Target, a C-type lectin domain-containing protein from Testudines: MGPVAYFSLCLLGCLIFNPSLAGVQAVSCPGCWLPFHDSCYQYVPQEKNWLEAEAHCQQHWPGAHLASFHSAEENNILANYMKWSLTKNSPVWIGLSDPDHNQTWRWSDESPFSFRAWEKGQPNNKEENEHCTVLFLITDFQKWHDFPCEDRFPFICQRKP

Starting minibinder: MSTLERLRRRYPGFVVYEVPISDKIVELLKKYSVRYERDGDAYTFYFSPDVFVFYYEGKAYIAGRRANRSGRSYAFNLYRYLKDNQ

A model of the two together, with the target as the first chain:
């Protein structure tokens, strides 16, 4: 395992989670997905609007959605994943949206919305067209900002193992 | 002619926001831009083909390409962030 392995986190992740290496079948995420607790996460560098990004997750991986966040620990792990991956310097779509345009925020995977990591003063929707949510780059991806759902950004898919 | 007016004339395809910023914020722009260029006392920080920040004499000028929805939104949100996080 030479220096090249340090430049290919995807390949390293796949090797680490390949059950044949252990000789014992362990629950792991498929392919090069990042595991955390009982979920698997995958950064998708293709720029899509929010609805197209959600559809991409569902179409490519059964049971997948744009990522939902339910604790500070989960938010921090995913923020660090974004910081250290070979991602574009861009906001990143997550699964939180306001589909009824009435400031009722919901995760696309229908999980309960209670944990919040909005940047101070967000969401403010002062431009009246910001109904989808990103991890914002300049906050080290730690804080959420609302953005117009038609904007095109890379995104994070999440699924169960 | 003001720096803001010069930038708007030079980059008519961009919306431009002006905000005073501290040296702390200049360091954040260096850290989070894709790349930056220095010309004397001025900096230009590039975030994408559609988003840049020009810095001169204590002020940031955040520019987003009008024709690119995501670039306009990013420029506006970057402006809001910088305004609120001095």
């Amino acid at each position: 395992m030479g220096p090249v392995a340090y430049f290919s986190l995807c390949l390293l992740g796949c090797l680490i989670f390949n059950p044949s290496l252990a000789g014992v079948q362990a629950v792991s995420c498929p392919g090069c997905w990042l595991p955390f607790h009982d979920s698997c996460y995958q950064y998708v560098p293709q720029e899509k609007n929010w609805l197209e990004a959600e559809a991409h997750c569902q179409q490519h991986w059964p049971g997948a959605h744009l990522a939902s966040f339910h604790s500070a620990e989960e938010n921090n792990i995913l923020a660090n994943y974004m910081k250290w991956s070979l991602t574009k310097n861009s906001p990143v779509w997550i699964g939180l949206s306001d589909p009824d345009h009435n400031q009722t925020w919901r995760w696309s995977d229908e999980s309960p919305f209670s944990f919040r990591a909005w940047e101070k003063g967000q969401p403010n929707n002062k431009e009246e067209n910001e109904h989808c949510t990103v991890l914002f780059l300049i906050t080290d991806f730690q804080k959420w900002h609302d953005f117009p759902c038609e904007d095109r950004f890379p995104f994070i898919c999440q699924r169960k193992p | 002619m003001s720096t803001l007016e010069r930038l708007r004339r030079r980059y008519p395809g961009f919306v431009v926001y002006e905000v005073p910023i501290s040296d702390k914020i200049v360091e954040l722009l260096k850290k989070y831009s894709v790349r930056y260029e220095r010309d004397g006392d001025a900096y230009t920080f590039y975030f994408s083909p559609d988003v840049f920040v020009f810095y001169y004499e204590g002020k940031a000028y955040i520019a987003g390409r009008r024709a690119n929805r995501s670039g306009r939104s990013y420029a506006f949100n970057l402006y809001r962030y910088l305004k609120d996080n001095q």

All structures and effects on binding described here are computed rather than measured.

## Candidate 1

Introducing Phe47Asp and Asn85Gly into the binder decreases its predicted affinity. The original residues only graze target Asn89 and Glu119, respectively, and the variant cannot be placed reliably on the target. Such marginal contacts explain little, although aspartate in a strand or glycine in a helix may destabilize the binder. The starting design remains the parent sequence.

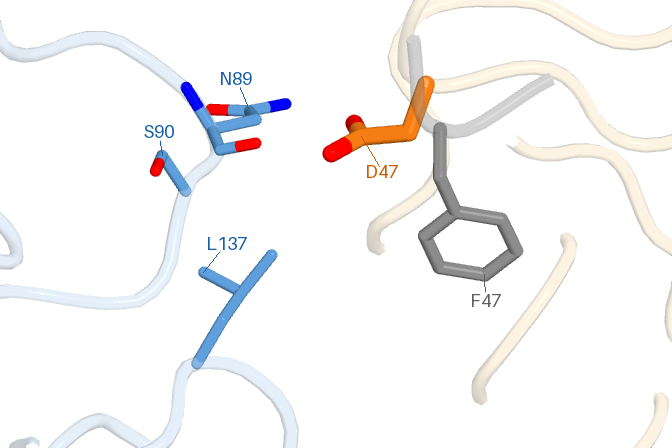
Phe47Asp overlaid on the parent pose, with the old side chain gray, the new one orange, and target Asn89, Ser90 and Leu137 blue. Throughout, dashed lines are the polar contacts of just the one model drawn; the text counts only contacts that most of the models share.

## Candidate 2

The Tyr32Met/Asn85Tyr variant is predicted to perform worse than the parent sequence. Binder Tyr32, in helix 2, rests against target Leu137, Ile138 and Asp140 and hydrogen-bonds to Asp140. Methionine offers neither the ring nor the hydroxyl, which may explain the decline, but no dependable complex is obtained and the peripheral Asn85Tyr could contribute.

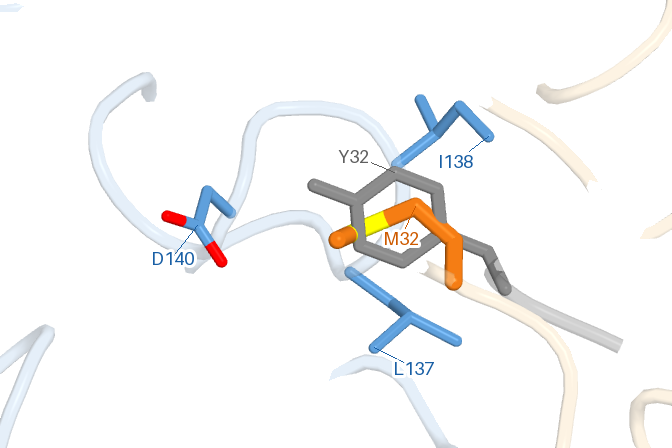
Tyr32Met beside target Leu137, Ile138 and Asp140.

## Candidate 3

Relative to the parent sequence, Leu82Phe and Asp84Asn make the modelled interaction much stronger. In binder helix 3, Phe82 settles against target Ile138, which leucine scarcely reaches. Binder Asn84 lies against target Lys120 and hydrogen-bonds to its backbone, whereas aspartate has no stable partner. Greater hydrophobic burial and an amide able to donate hydrogen bonds could both help. Both replacements are carried forward.

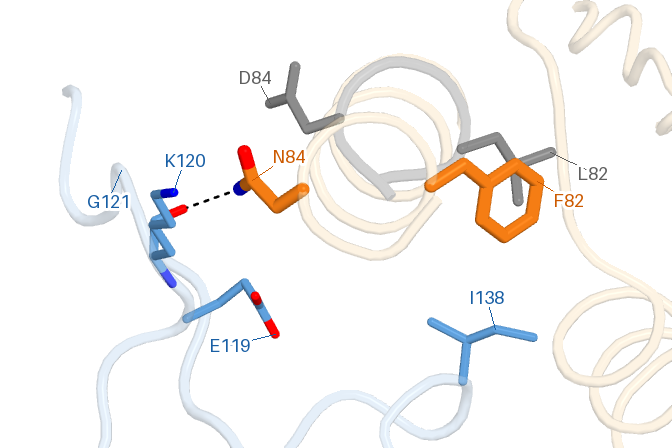
Leu82Phe and Asp84Asn with target Glu119, Lys120, Gly121 and Ile138.

## Candidate 4

Leu28Ile with Phe82Tyr is a predicted impairment. Binder position 28, in helix 2, contacts target Ile138 with either side chain, but binder Tyr82 only skims that residue. The added hydroxyl may suit this nonpolar spot poorly, though an effect of isoleucine's branching cannot be excluded.

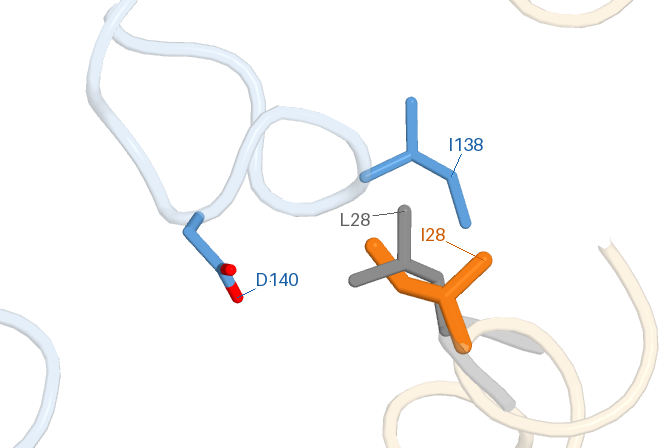
Leu28Ile near target Ile138 and Asp140.

## Candidate 5

Tyr32Leu and Ser70Glu are expected to leave the binder far less able to bind the target. The variant's placement is uncertain, but leucine cannot reproduce the tyrosine's hydrogen bond to target Asp140. Binder Ser70 hydrogen-bonds to target Asp151, so glutamate there would exchange a donor for a potentially repulsive charge.

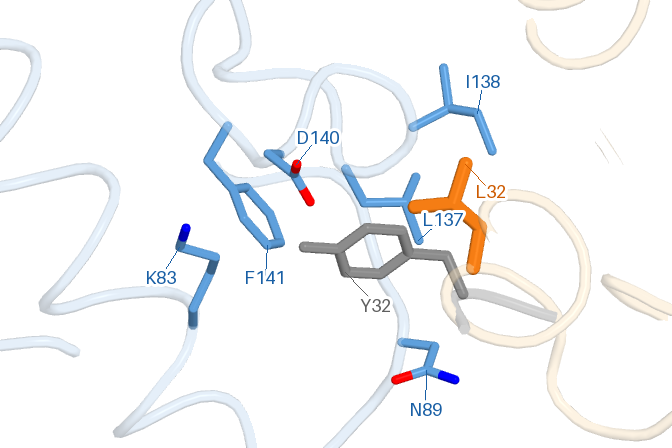
Tyr32Leu overlaid on the parent pose, with target Lys83, Asn89, Leu137, Ile138, Asp140 and Phe141.

## Candidate 6

Introducing Lys31Tyr and Tyr32Phe sharply decreases predicted affinity. In the parent sequence, target Asp140 receives a salt bridge from binder Lys31 and a hydrogen bond from binder Tyr32. The variant lacks both the charge and that hydroxyl, and has no well-defined binding mode. Leaving Asp140 without these partners is a plausible cause.

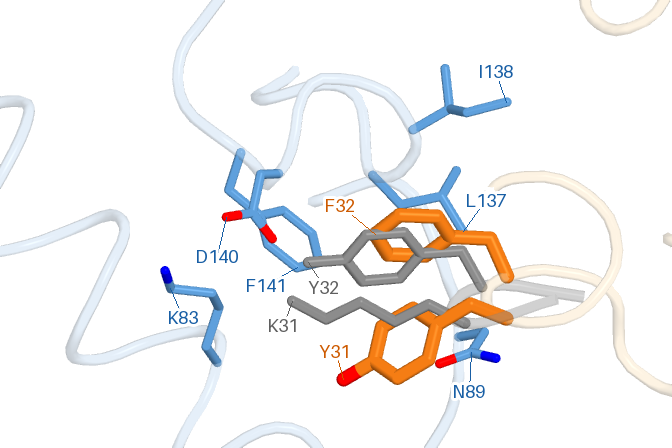
Lys31Tyr and Tyr32Phe with target Lys83, Asn89, Leu137, Ile138, Asp140 and Phe141.

## Candidate 7

The Tyr74Gly/Tyr81Asn variant is computed to perform far worse than the parent sequence. Binder Tyr74 covers target Pro91, Phe136 and Phe147, while binder Tyr81 meets target Glu119, Ile138 and Thr139. No reliable complex emerges, probably because helix 3 loses much of its packing surface. Glycine may also loosen the helix.

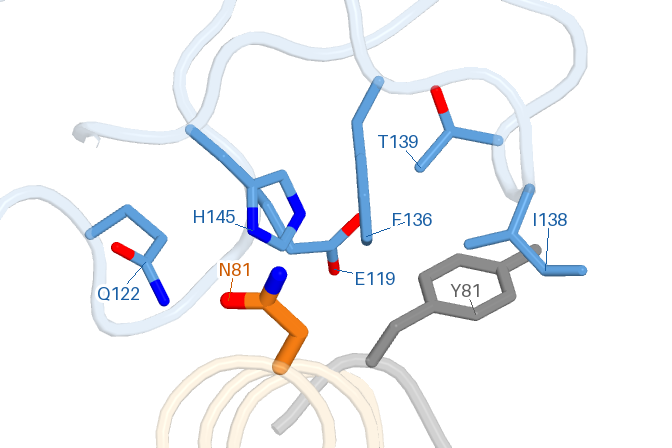
Tyr81Asn overlaid on the parent pose, with target Glu119, Gln122, Phe136, Ile138, Thr139 and His145.

## Candidate 8

Relative to the parent sequence, Tyr32Ile and Leu78Met make the predicted interaction weaker. Binder Ile32 keeps the backbone hydrogen bond to target Asn89 and the packing against Leu137 and Ile138, but loses Asp140 and Phe141. Binder Met78 retains target Ile138 and loses Phe136. Elsewhere, polar links to target Glu127, Glu130 and Asp151 disappear, and new packing against Asn89 and Asp151 apparently does not compensate.

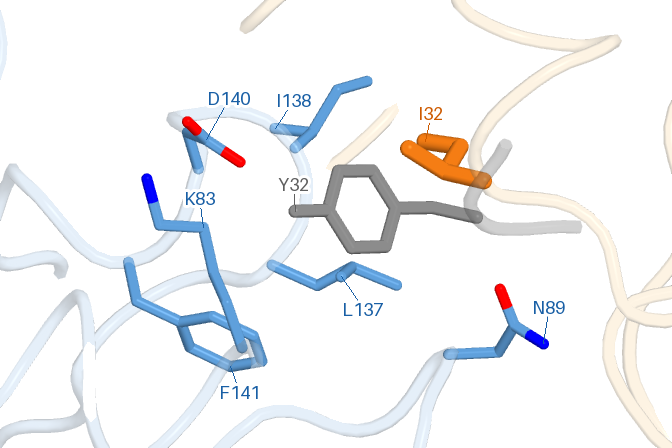
Tyr32Ile with target Lys83, Asn89, Leu137, Ile138, Asp140 and Phe141.

## Candidate 9

Arg72Asn with Asn85His amounts to a computed loss in binding. Binder position 72 gives up its salt bridge to target Glu127, and binder position 85 trades the hydrogen bond it now makes with target Glu119 for a glancing contact. These polar links from helix 3 appear useful, though their contributions cannot be separated.

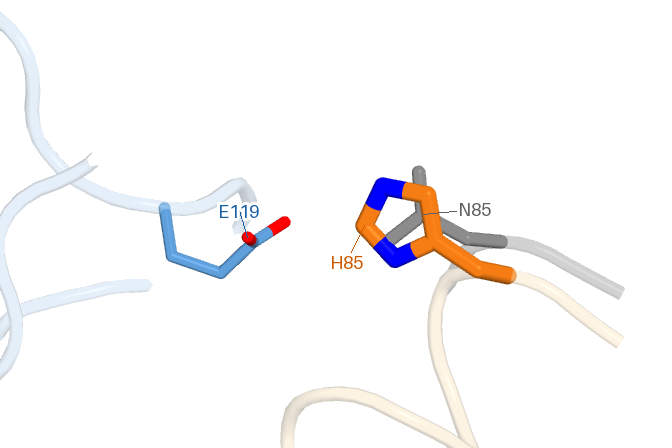
Asn85His beside target Glu119.

## Candidate 10

Arg69Leu and Tyr74Leu are predicted to leave the binder much less able to engage the target. Leucine cannot form binder Arg69's salt bridge with target Glu150, and at position 74 it probably covers target Pro91, Phe136 and Phe147 less fully than an aromatic ring does. This reasoning rests on the parent contacts, because the variant's orientation is unresolved.

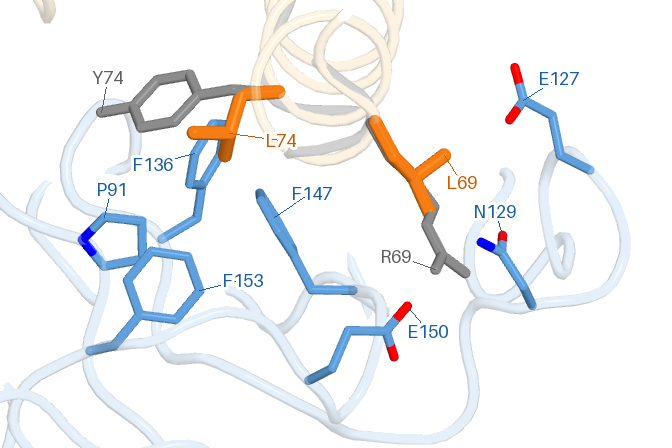
Arg69Leu and Tyr74Leu overlaid on the parent pose, with target residues including Pro91, Phe136, Phe147 and Glu150.

## Candidate 11

Introducing Leu28Lys and Lys31Arg increases predicted affinity. Binder Lys28 preserves the packing against target Ile138, hydrogen-bonds to its backbone and takes over the salt bridge to Asp140. Binder Arg31 instead sits near the similarly charged target Lys83. Lysine's aliphatic stem and charged tip seem to suit position 28 well enough to offset this, although neither replacement is tested alone. Both enter the parent sequence.

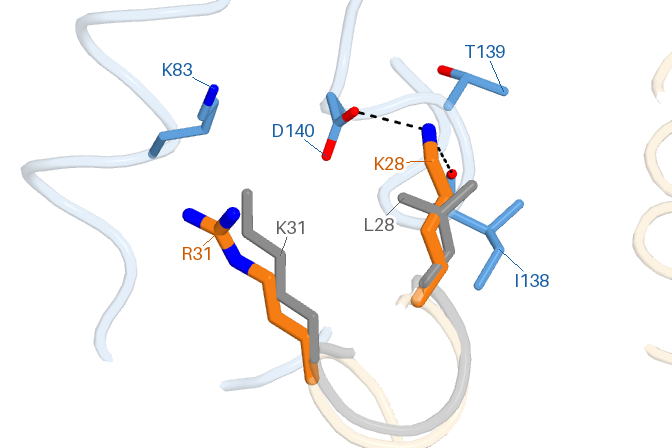
Leu28Lys and Lys31Arg with target Lys83, Ile138, Thr139 and Asp140.

## Candidate 12

The Tyr32Arg/Asn85Tyr variant performs far worse than the parent sequence in the predictions. Binder Arg32 keeps contact with target Asn89, Leu137 and Ile138 and forms a salt bridge with Asp140, but no longer reaches Phe141. Binder Tyr85 loses the hydrogen bond to target Glu119. The new charge pair seems unable to make up for these losses.

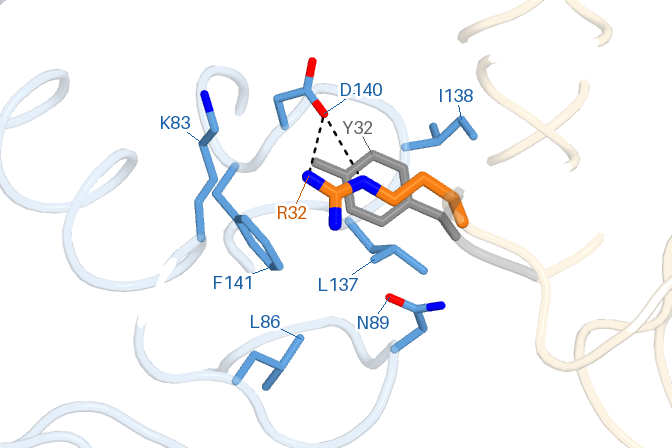
Tyr32Arg with target residues including Asn89, Leu137, Ile138, Asp140 and Phe141.

## Candidate 13

Relative to the parent sequence, Arg31Glu and Arg69Ile make the computed interaction stronger. Binder Glu31 turns the likely repulsion from target Lys83 into a salt bridge and adds a backbone hydrogen bond to Asn89, although it lies near the acidic Asp140. Binder Ile69 largely relinquishes arginine's contacts with target Asn129 and Pro148, while binder Phe82 gains packing against target Ile138. The charge reversal offers a plausible explanation, but its effect is not isolated. Both replacements are retained.

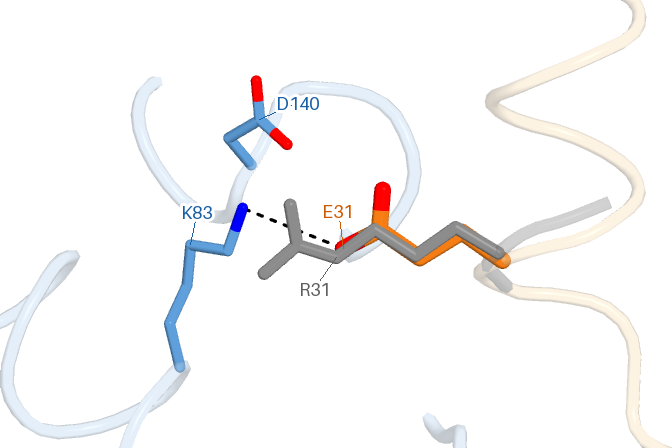
Arg31Glu with target Lys83 and Asp140.

## Candidate 14

Arg80Phe with Phe82His is a large predicted impairment. Binder Arg80 lightly contacts target Lys120, Gly121, Gln122 and Asn124, a polar loop that may accommodate phenylalanine poorly. At binder position 82, histidine is a more polar partner for target Ile138. Neither explanation can be checked, as the variant has no trustworthy docked position.

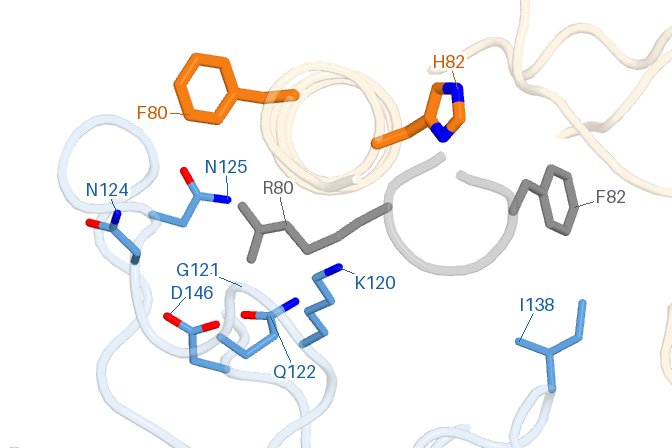
Arg80Phe and Phe82His overlaid on the parent pose, with target residues including Lys120, Gln122, Asn124 and Ile138.

## Candidate 15

Ser70Asp and Tyr81Ile are expected to leave the binder far less able to bind. Aspartate would confront target Asp151 with a like charge where serine makes a hydrogen bond. Binder Tyr81 lies against target Ile138 and Thr139 and hydrogen-bonds to the Ile138 backbone, which an isoleucine side chain cannot do. Either change could account for the poorly defined complex.

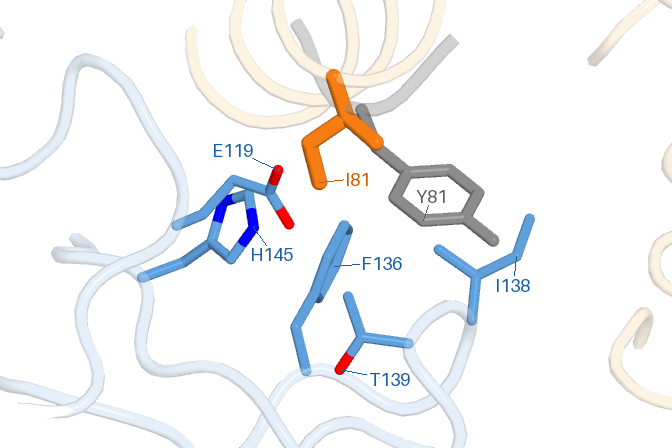
Tyr81Ile overlaid on the parent pose, with target Glu119, Phe136, Ile138, Thr139 and His145.

## Candidate 16

Introducing Ser33Thr and Arg72Lys decreases predicted affinity. Binder Ser33, in a loop, makes a backbone hydrogen bond to target Asn89 that threonine loses, perhaps because branching shifts the loop. Binder position 72 has no persistent contact before or after. Polar contacts from binder Asn77, Arg80 and Asn84 also rearrange, with both gains and losses, so the cause is uncertain. The parent sequence is kept.

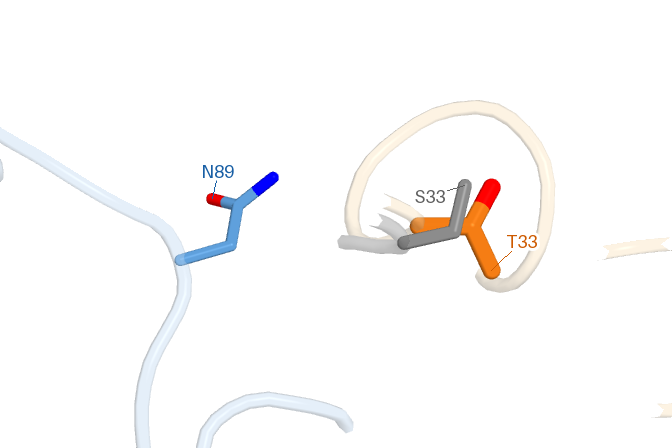
Ser33Thr beside target Asn89.

## Best design and target preferences

Candidate 13 ranks highest and is predicted to bind far better than the starting design, from which it differs by Leu28Lys, Lys31Glu, Arg69Ile, Leu82Phe and Asp84Asn.

Its sequence: MSTLERLRRRYPGFVVYEVPISDKIVEKLKEYSVRYERDGDAYTFYFSPDVFVFYYEGKAYIAGRRANISGRSYAFNLYRYFKNNQ

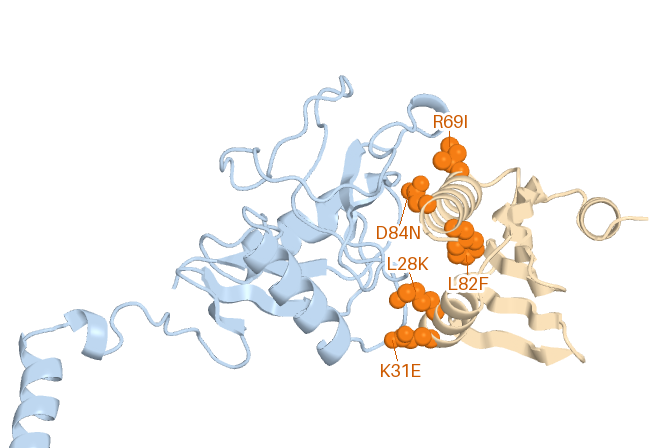
The final complex, with the target pale blue, the binder pale orange and side chains that differ from the start as orange spheres.

The predictions favor a binder that covers the target's hydrophobic surface with aromatic and aliphatic side chains. Binder Tyr32 spans target Leu137, Ile138 and Phe141 while hydrogen-bonding to Asp140. Binder Tyr74 covers target Pro91, Phe136 and Phe147, and binder Leu29, Leu78, Tyr81 and Phe82 surround target Ile138.

Around this core, they favor matched polar partners: binder Lys28 for target Asp140, binder Glu31 for target Lys83, and a small donor, binder Ser70, for target Asp151. Binder Asn77 hydrogen-bonds to target Gln122 and His145, binder Asn84 to target Glu119 and Lys120, and the backbone of binder residues 31–33 to target Asn89.

Because the replacements come in pairs, preferences at single positions remain inferences. With that limit, the predictions argue against replacing the binder's tyrosines at 32, 74 and 81, placing an acid at 70, using a more polar ring at 82, or giving up the hydrogen bond made by Ser33.